# Designing a minibinder against a bacterial lysozyme

The target is a bacterial lysozyme, from a family of enzymes that cut cell-wall peptidoglycan. The site lies mainly on two of its helices and the adjoining loops, where a 91-residue binder docks chiefly through its own helices 2 and 3.

Target sequence: MNSYKISVRGIDFIKNEEGCKLKAYRDQVGVPTIGIGHTGPDVFMGKTITSAEALRLLDSDLDRFEACVNKCVTQPLTQQMFDACVSFAFNAGEGAFRGSTLLKVINKNPRDPDIRKQFNRWVFGTRNGEKVKLPVLVARREREANLYFS

Starting binder: MYKTYSEYLKAMKDIFKEQLENPNSTPESIKKTAKRISEIASQMEEKNGKRFNRSALVLVLALIQAEEEPDLNILKELIEKLEKLEKEEKQ

A model of the two together, with the target as the first chain:
């Protein structure tokens, strides 16, 4: 089991991708969200937090996504590879990362150029029971792949 | 730049203490300092392989992202955190 920690660059990347909202809102699939992509039973509509509280929630949330990537990836990673995987798991979910072909390809060869394609598959959301390609995810997956291979 | 993680922690602490204690410090000077510190943290991580403490980094980012003026309580908390980390590193 790996024991990497997200870098300064990786945290900045996630902050930029997620943005920061100090009032609770519903995301594209209706999930109550606050701060920097934070969801959970502590988030109710009407909740407000400060910027510092948003960053503390991010700090706490990162523990489980770091743990997920460290547990799942069996190959040595560069720092930026790890950061990109954490960003992916943060956005797409721990279960999505664990079950992904992206992970399988990484575990065979973390330098496989097909990894970019595997990131770029994760560009759909669900609307009215149908998968819809989301431009925001298309752009994010390409930036995550760029981070991985940087 | 810094040879040890302990030297780095001490330097960061001293720089932020100067900002807190300097009557000429401005919101802009505190933010510039925090941005510079974040850049140095990234460079030190690459050079030495040791990650900057994530909770301390979060406080640095909170200073950078302050809408108008940095919260001086955040700056004080960061200084205290860096002091604690410095002591732990020397043990």
């Amino acid at each position: 089991m790996n024991s990497y920690k997200i870098s300064v660059r990786g945290i900045d990347f996630i902050k930029n991708e997620e943005g920061c909202k100090l009032k609770a809102y519903r995301d594209q699939v209706g999930v109550p969200t606050i701060g920097i992509g934070h969801t959970g039973p502590d988030v109710f509509m009407g909740k407000t937090i400060t910027s510092a509280e948003a960053l503390r929630l991010l700090d706490s949330d990162l523990d489980r996504f770091e743990a997920c990537v460290n547990k799942c990836v069996t190959q040595p990673l560069t720092q930026q590879m790890f950061d990109a995987c954490v960003s992916f798991a943060f956005n797409a979910g721990e279960g999505a990362f664990r079950g992904s072909t992206l992970l399988k390809v990484i575990n065979k060869n973390p330098r496989d150029p097909d990894i970019r394609k595997q990131f770029n598959r994760w560009v759909f959301g669900t609307r009215n029971g149908e998968k819809v390609k989301l431009p925001v995810l298309v752009a994010r997956r390409e930036r995550e792949a760029n981070l991985y291979f940087s | 730049m810094y040879k040890t993680y302990s030297e780095y922690l001490k330097a960061m602490k001293d720089i932020f203490k100067e900002q807190l204690e300097n009557p000429n410090s401005t919101p802009e000077s505190i933010k510039k300092t925090a941005k510079r510190i974040s850049e140095i943290a990234s460079q030190m991580e690459e050079k030495n392989g040791k990650r900057f403490n994530r909770s301390a980094l979060v406080l640095v980012l909170a200073l950078i992202q302050a809408e108008e003026e940095p919260d001086l309580n955040i700056l004080k908390e960061l200084i205290e955190k860096l002091e604690k980390l410095e002591k732990e590193e020397k043990q």

Every structure and binding outcome here comes from computation, and nothing has been measured. Each step makes substitutions in the parent sequence, the best binder so far. Residues belong to the binder unless marked as the target's.

## Helix 2 and the polar contacts

Step 1 is A41P/E77Q. In helix 2, A41 grazes target V8, while E77 in helix 4 forms a salt bridge with target R56. Is the variant predicted to bind more strongly than the parent sequence, or more weakly?

Result: Far more weakly, with no reliable pose. Proline may distort the helix, and glutamine lacks the charge for a salt bridge.

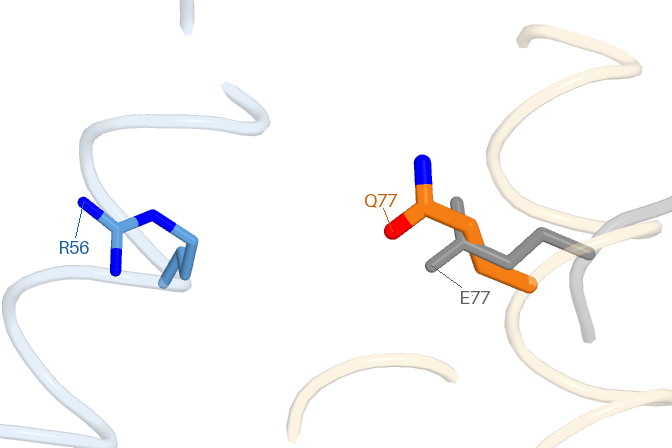
E77Q beside target R56, with the old side chain gray, the new one orange and target residues blue. These views use one predicted model apiece and draw its polar contacts as dashes; the text follows the consensus of the predictions, so the two can differ.

Step 2 is E45Q/L61I. In helix 2, E45 touches target S7 and V8 and hydrogen-bonds to the latter's backbone. In helix 3, L61 rests on target K15 and L55. If built, would this variant be expected to outbind the parent sequence?

Result: Probably not; it would fall far short. Both substitutions look conservative, yet no dependable complex emerges, and neither can be blamed individually.

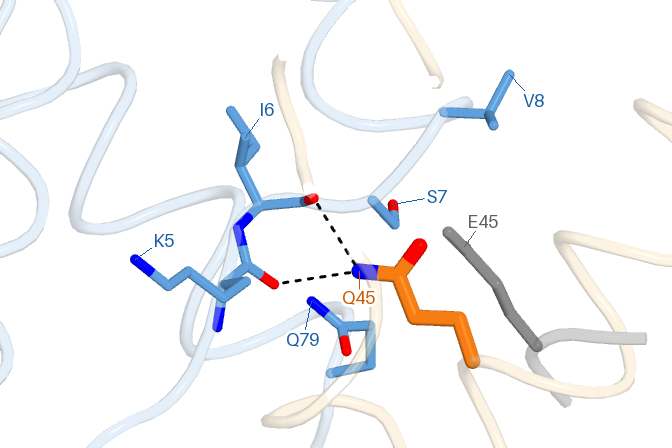
E45Q near target S7 and V8.

Step 3 is R51G/R54L. Loop residue R51 touches target K5 and hydrogen-bonds to target Q79. In helix 3, R54 contacts target I11 and L62 and forms salt bridges with target D59, D63 and E66. Can the pair be regarded as beneficial for predicted binding?

Result: No, it is highly detrimental, leaving the docking uncertain. Removing both arginines plausibly strips away much of the polar anchoring.

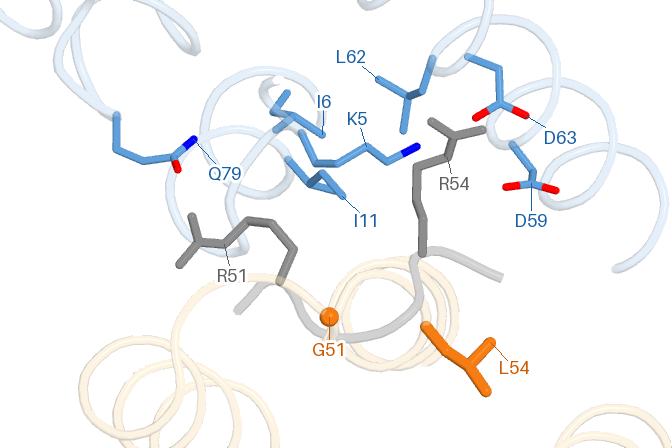
R51G/R54L among target K5, D59, D63 and Q79.

Step 4 is E45S/L61Y, again replacing the hydrogen bond partner of target V8 and the leucine against target K15 and L55. Which better describes the modelled variant, a stronger binder or a weaker one?

Result: A much weaker one, without a settled pose. Serine may be too short, or tyrosine too bulky.

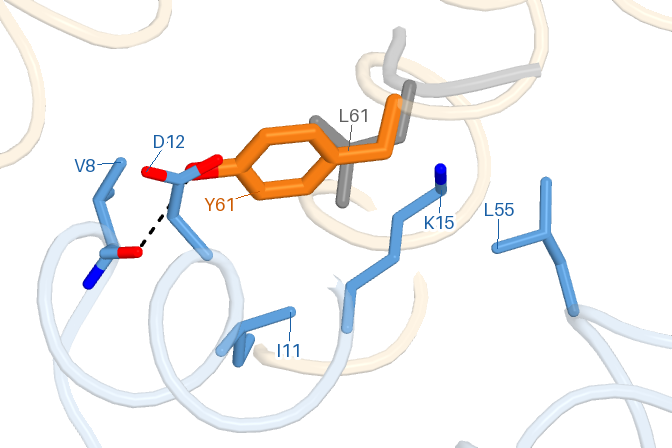
L61Y near target I11, K15 and L55.

## The face of helix 3 and its neighbors

Step 5 is V58M/E69M. In helix 3, V58 lies against target L55, R56 and D59, while loop residue E69 makes no lasting contact. Would this variant be expected to beat the parent sequence?

Result: Most likely, yes, and it becomes the parent sequence. M58 keeps target L55 and D59, leaves target R56, and reaches target I11 and L58. Q65 gains a hydrogen bond to target K15, while S55 loses one to target D59. M69 makes no steady contact, so better filling of a hydrophobic patch by M58 is the likelier, though unproven, explanation.

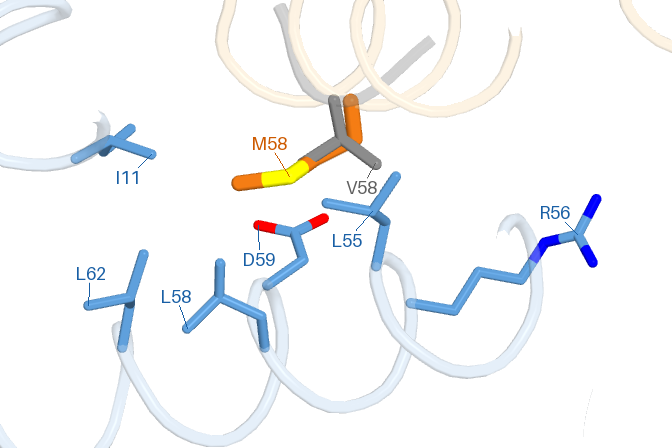
V58M among target I11, L55, L58 and D59.

Step 6 is E45L/Q65E. E45 bonds to the target V8 backbone, and Q65 in helix 3 to target K15. Does the pair help predicted binding?

Result: No, it hurts greatly, and no trustworthy pose remains. Leucine's side chain cannot hydrogen-bond, and any attraction between E65 and target K15 appears insufficient to compensate.

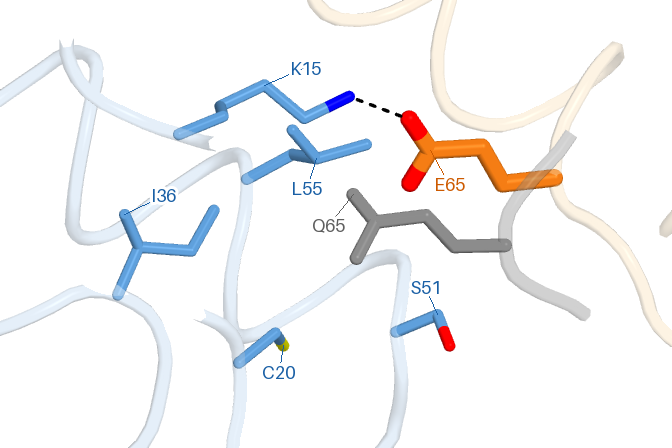
Q65E near target K15, C20 and I36.

Step 7 is S42R/E45L, changing two helix 2 residues that touch target V8. Is predicted binding stronger or weaker?

Result: Much weaker, with the binder's placement unresolved. Besides the loss of E45, arginine may be repelled by nearby target R9.

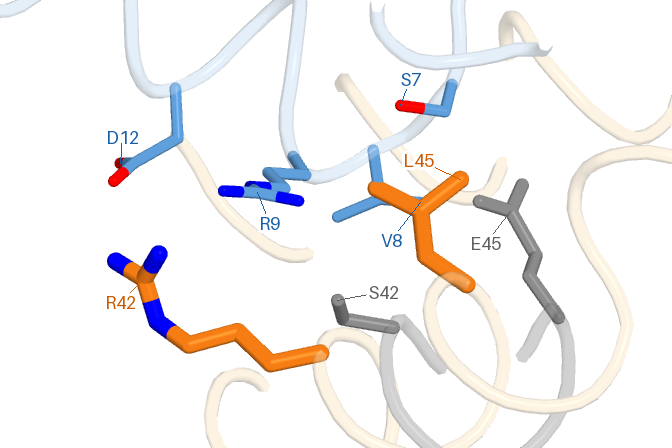
S42R/E45L laid onto the parent's pose, near target V8 and R9.

Step 8 is S55H/L61E. In helix 3, S55 brushes target D59, and L61 covers target K15 and L55. Would this variant be expected to surpass the parent sequence?

Result: Probably not; it would trail far behind, lacking a convincing pose. Placing a charge against target L55 is probably costly, even beside a lysine.

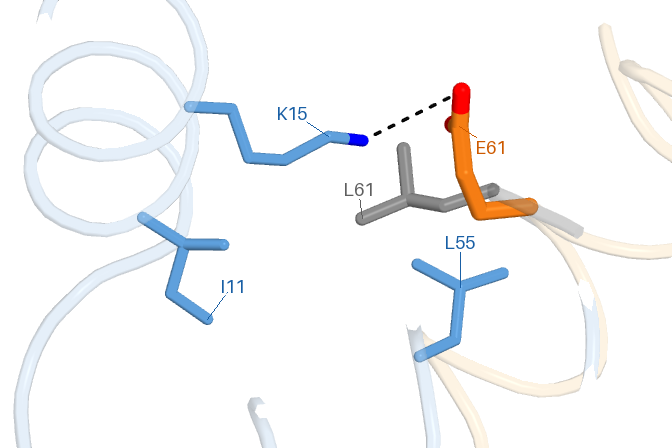
L61E beside target I11, K15 and L55.

Step 9 is A41F/S55T. The old residues only skim target V8 and D59, respectively. Is the pair beneficial for predicted engagement?

Result: No, it is severely detrimental, and docking becomes unreliable. Such light contacts explain little, though phenylalanine may not fit where alanine does.

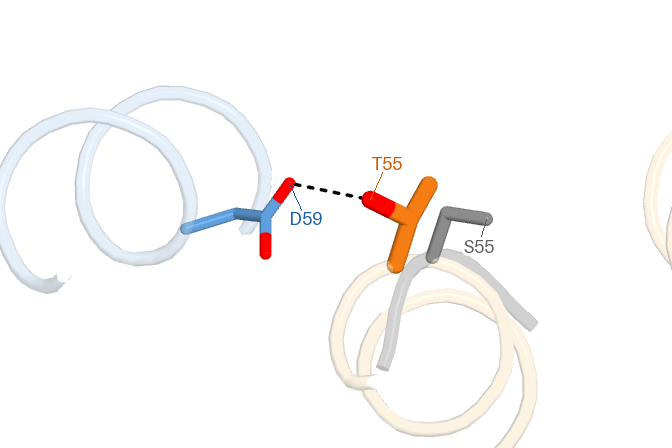
S55T beside target D59.

Step 10 is S42P/E45S, replacing two contacts with target V8, including the hydrogen bond to its backbone. Does a stronger or a weaker predicted binder emerge?

Result: A far weaker one, with no well-defined complex. Proline may disrupt helix 2 just as the glutamate's reach is lost.

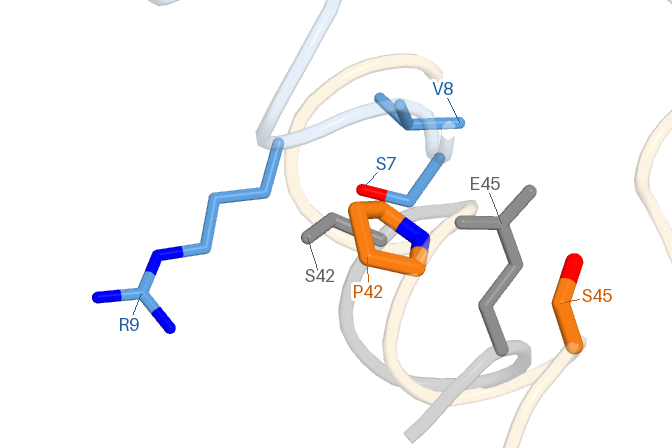
S42P/E45S laid onto the parent's pose, near target S7, V8 and R9.

Step 11 is S42Y/L61I. S42 touches target V8, and L61 meets target K15 and L55. If built, would the variant be expected to bind better?

Result: Probably not; it would fall short. Y42 adds target R9, I61 keeps both partners, and S55 regains its bond to target D59. However, E45 loses target S7 and Q65 loses its bond to target K15. The contacts do not clearly explain the decline.

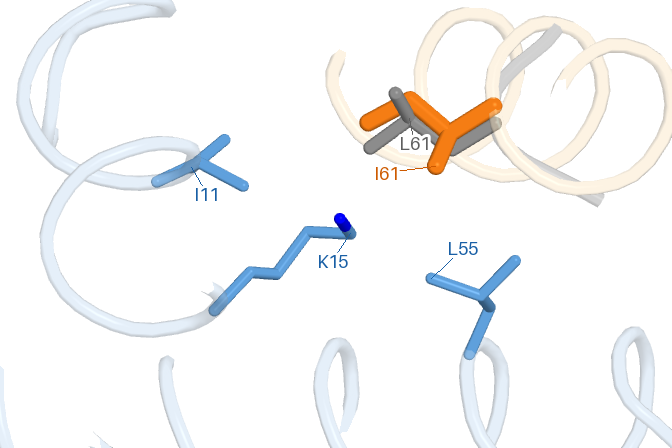
L61I beside target I11, K15 and L55.

## The acidic patch

Step 12 is E45Q/R54K. E45 bonds to the target V8 backbone, and R54 pairs with target D59, D63 and E66. Can the combination be called beneficial for predicted binding?

Result: No, it is very harmful, yielding no credible pose. Lysine keeps the charge but may not bridge three carboxylates as arginine's broad tip does. E45Q could also be responsible.

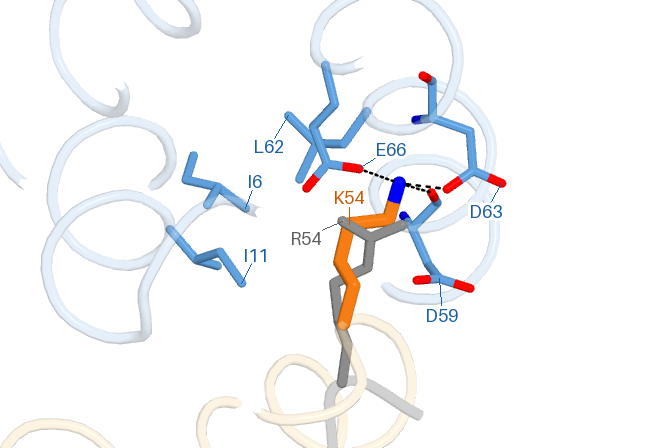
R54K facing target D59, D63 and E66.

Step 13 is R54I/L61Y, replacing the arginine at those target acids and the leucine on target K15 and L55. Is the variant predicted to be a stronger or a weaker binder?

Result: Far weaker, and its position is uncertain. Isoleucine would leave the acids unpaired, and tyrosine may crowd the interface.

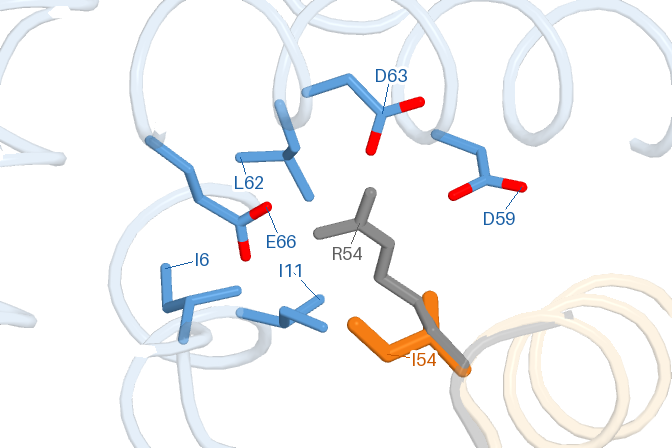
R54I laid onto the parent's pose, near target D59, D63 and E66.

Step 14 is R54Y/M58F. R54 holds the acidic patch, and M58 contacts target I11, L55, L58 and D59. Would two aromatic rings be expected to outperform the parent sequence?

Result: Probably not, by a wide margin, as no secure pose appears. Tyrosine cannot replace the salt bridges, and phenylalanine may be too rigid for methionine's niche.

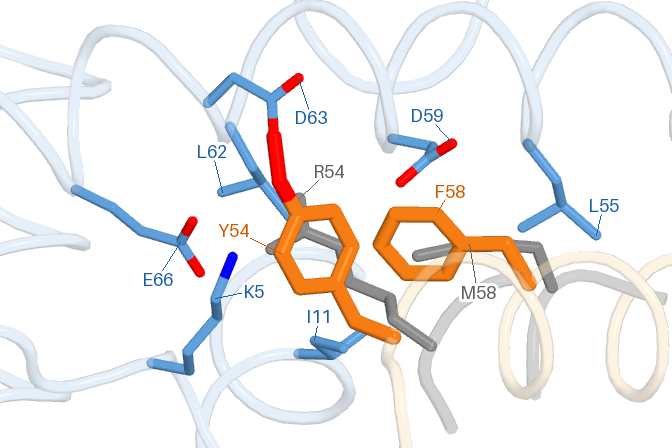
R54Y/M58F among target I11, L55, D59, D63 and E66.

## The edges of the hydrophobic surface

Step 15 is S38L/V60I. In helix 2, S38 hardly reaches target V8, and V60 in helix 3 has no persistent target contact. Does the pair benefit predicted engagement?

Result: Yes, and both substitutions are carried forward. L38 settles against target V8, while I60 stays off the target. R54 loses target I11, and Q65 its hydrogen bond to target K15. Extra nonpolar cover or better packing within the binder may account for the gain.

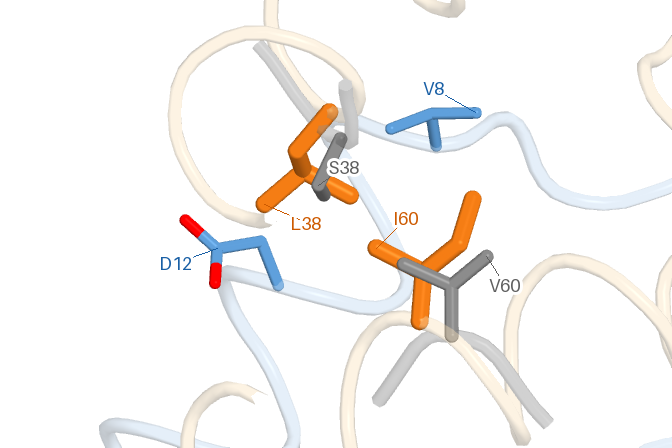
S38L/V60I near target V8 and D12.

Step 16 is S42V/Q65L. S42 touches target V8, and Q65 lies against target K15, C20 and L55. Is modelled binding stronger or weaker?

Result: Stronger, making this the parent sequence. V42 contacts target V8 and R9, and L65 meets target K15, C20 and I36. A62 gains target L55 and a backbone hydrogen bond to target S51. R54 recovers target I11 but loses its bond to the target D59 backbone. Modest nonpolar side chains seem to suit these edges, although their contributions cannot be separated.

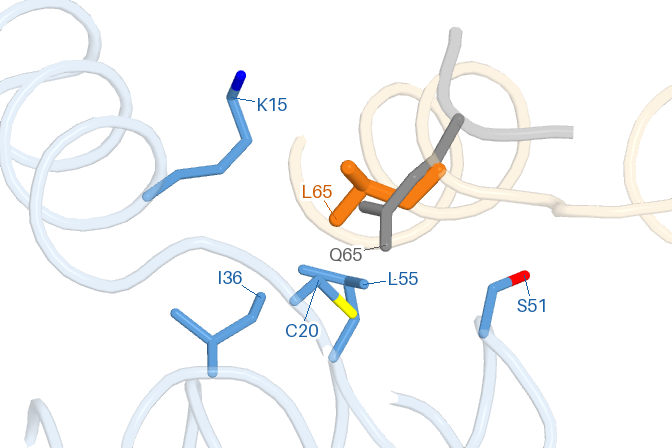
Q65L among target K15, C20 and I36.

Step 17 is L57K/L61I. In helix 3, L57 sits on target V8 and I11, and L61 on target K15 and L55. Would this variant be expected to beat the parent sequence?

Result: Probably not; it would fall far short. K57 keeps its partners, adds target S7 and bonds to the target I6 backbone, while I61 moves to target I11 and D12. Despite gains elsewhere, A41, V42 and F52 all lose target V8. A charge in this nonpolar cluster may shift the binder, though L61I could contribute.

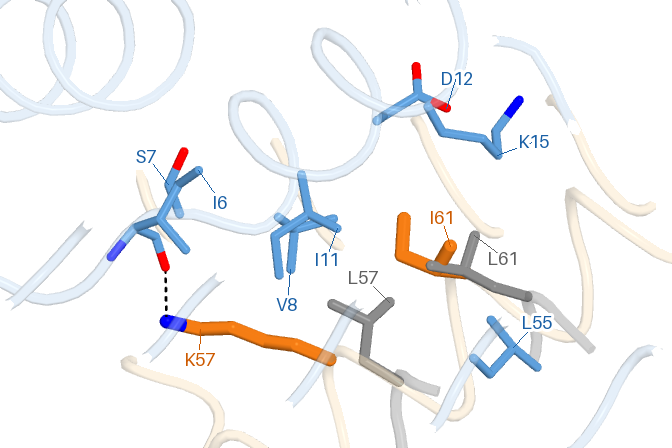
L57K/L61I near target I6, V8, I11 and D12.

## What the target wants

The best design comes from step 16 and is predicted to bind far better than the start. It carries S38L/S42V/V58M/V60I/Q65L/E69M.

Final binder: MYKTYSEYLKAMKDIFKEQLENPNSTPESIKKTAKRILEIAVQMEEKNGKRFNRSALMLILALILAEEMPDLNILKELIEKLEKLEKEEKQ

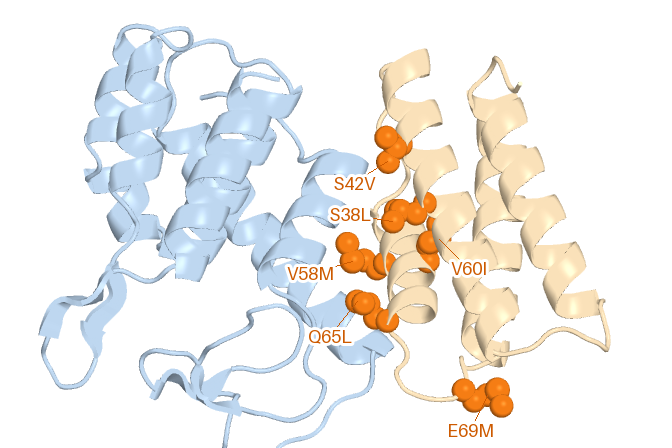
The final complex, with the target pale blue, the binder pale orange and changed side chains as orange spheres.

The predictions favor a continuous nonpolar face. A41, V42, F52 and L57 surround target V8, flexible M58 reaches target I11, L55 and L58, and L61 and L65 cover target K15, with L65 extending to target C20 and I36.

They also favor retaining the polar anchors: arginine at 54 for target D59, D63 and E66, and glutamate at 45 for the target V8 backbone. Every variant replacing either, or L61, fares worse, although always with a second substitution present.

By the same paired evidence, the predictions argue against proline in helix 2, charges at 57 or 61, and aromatic rings at 41, 42, 58 or 61.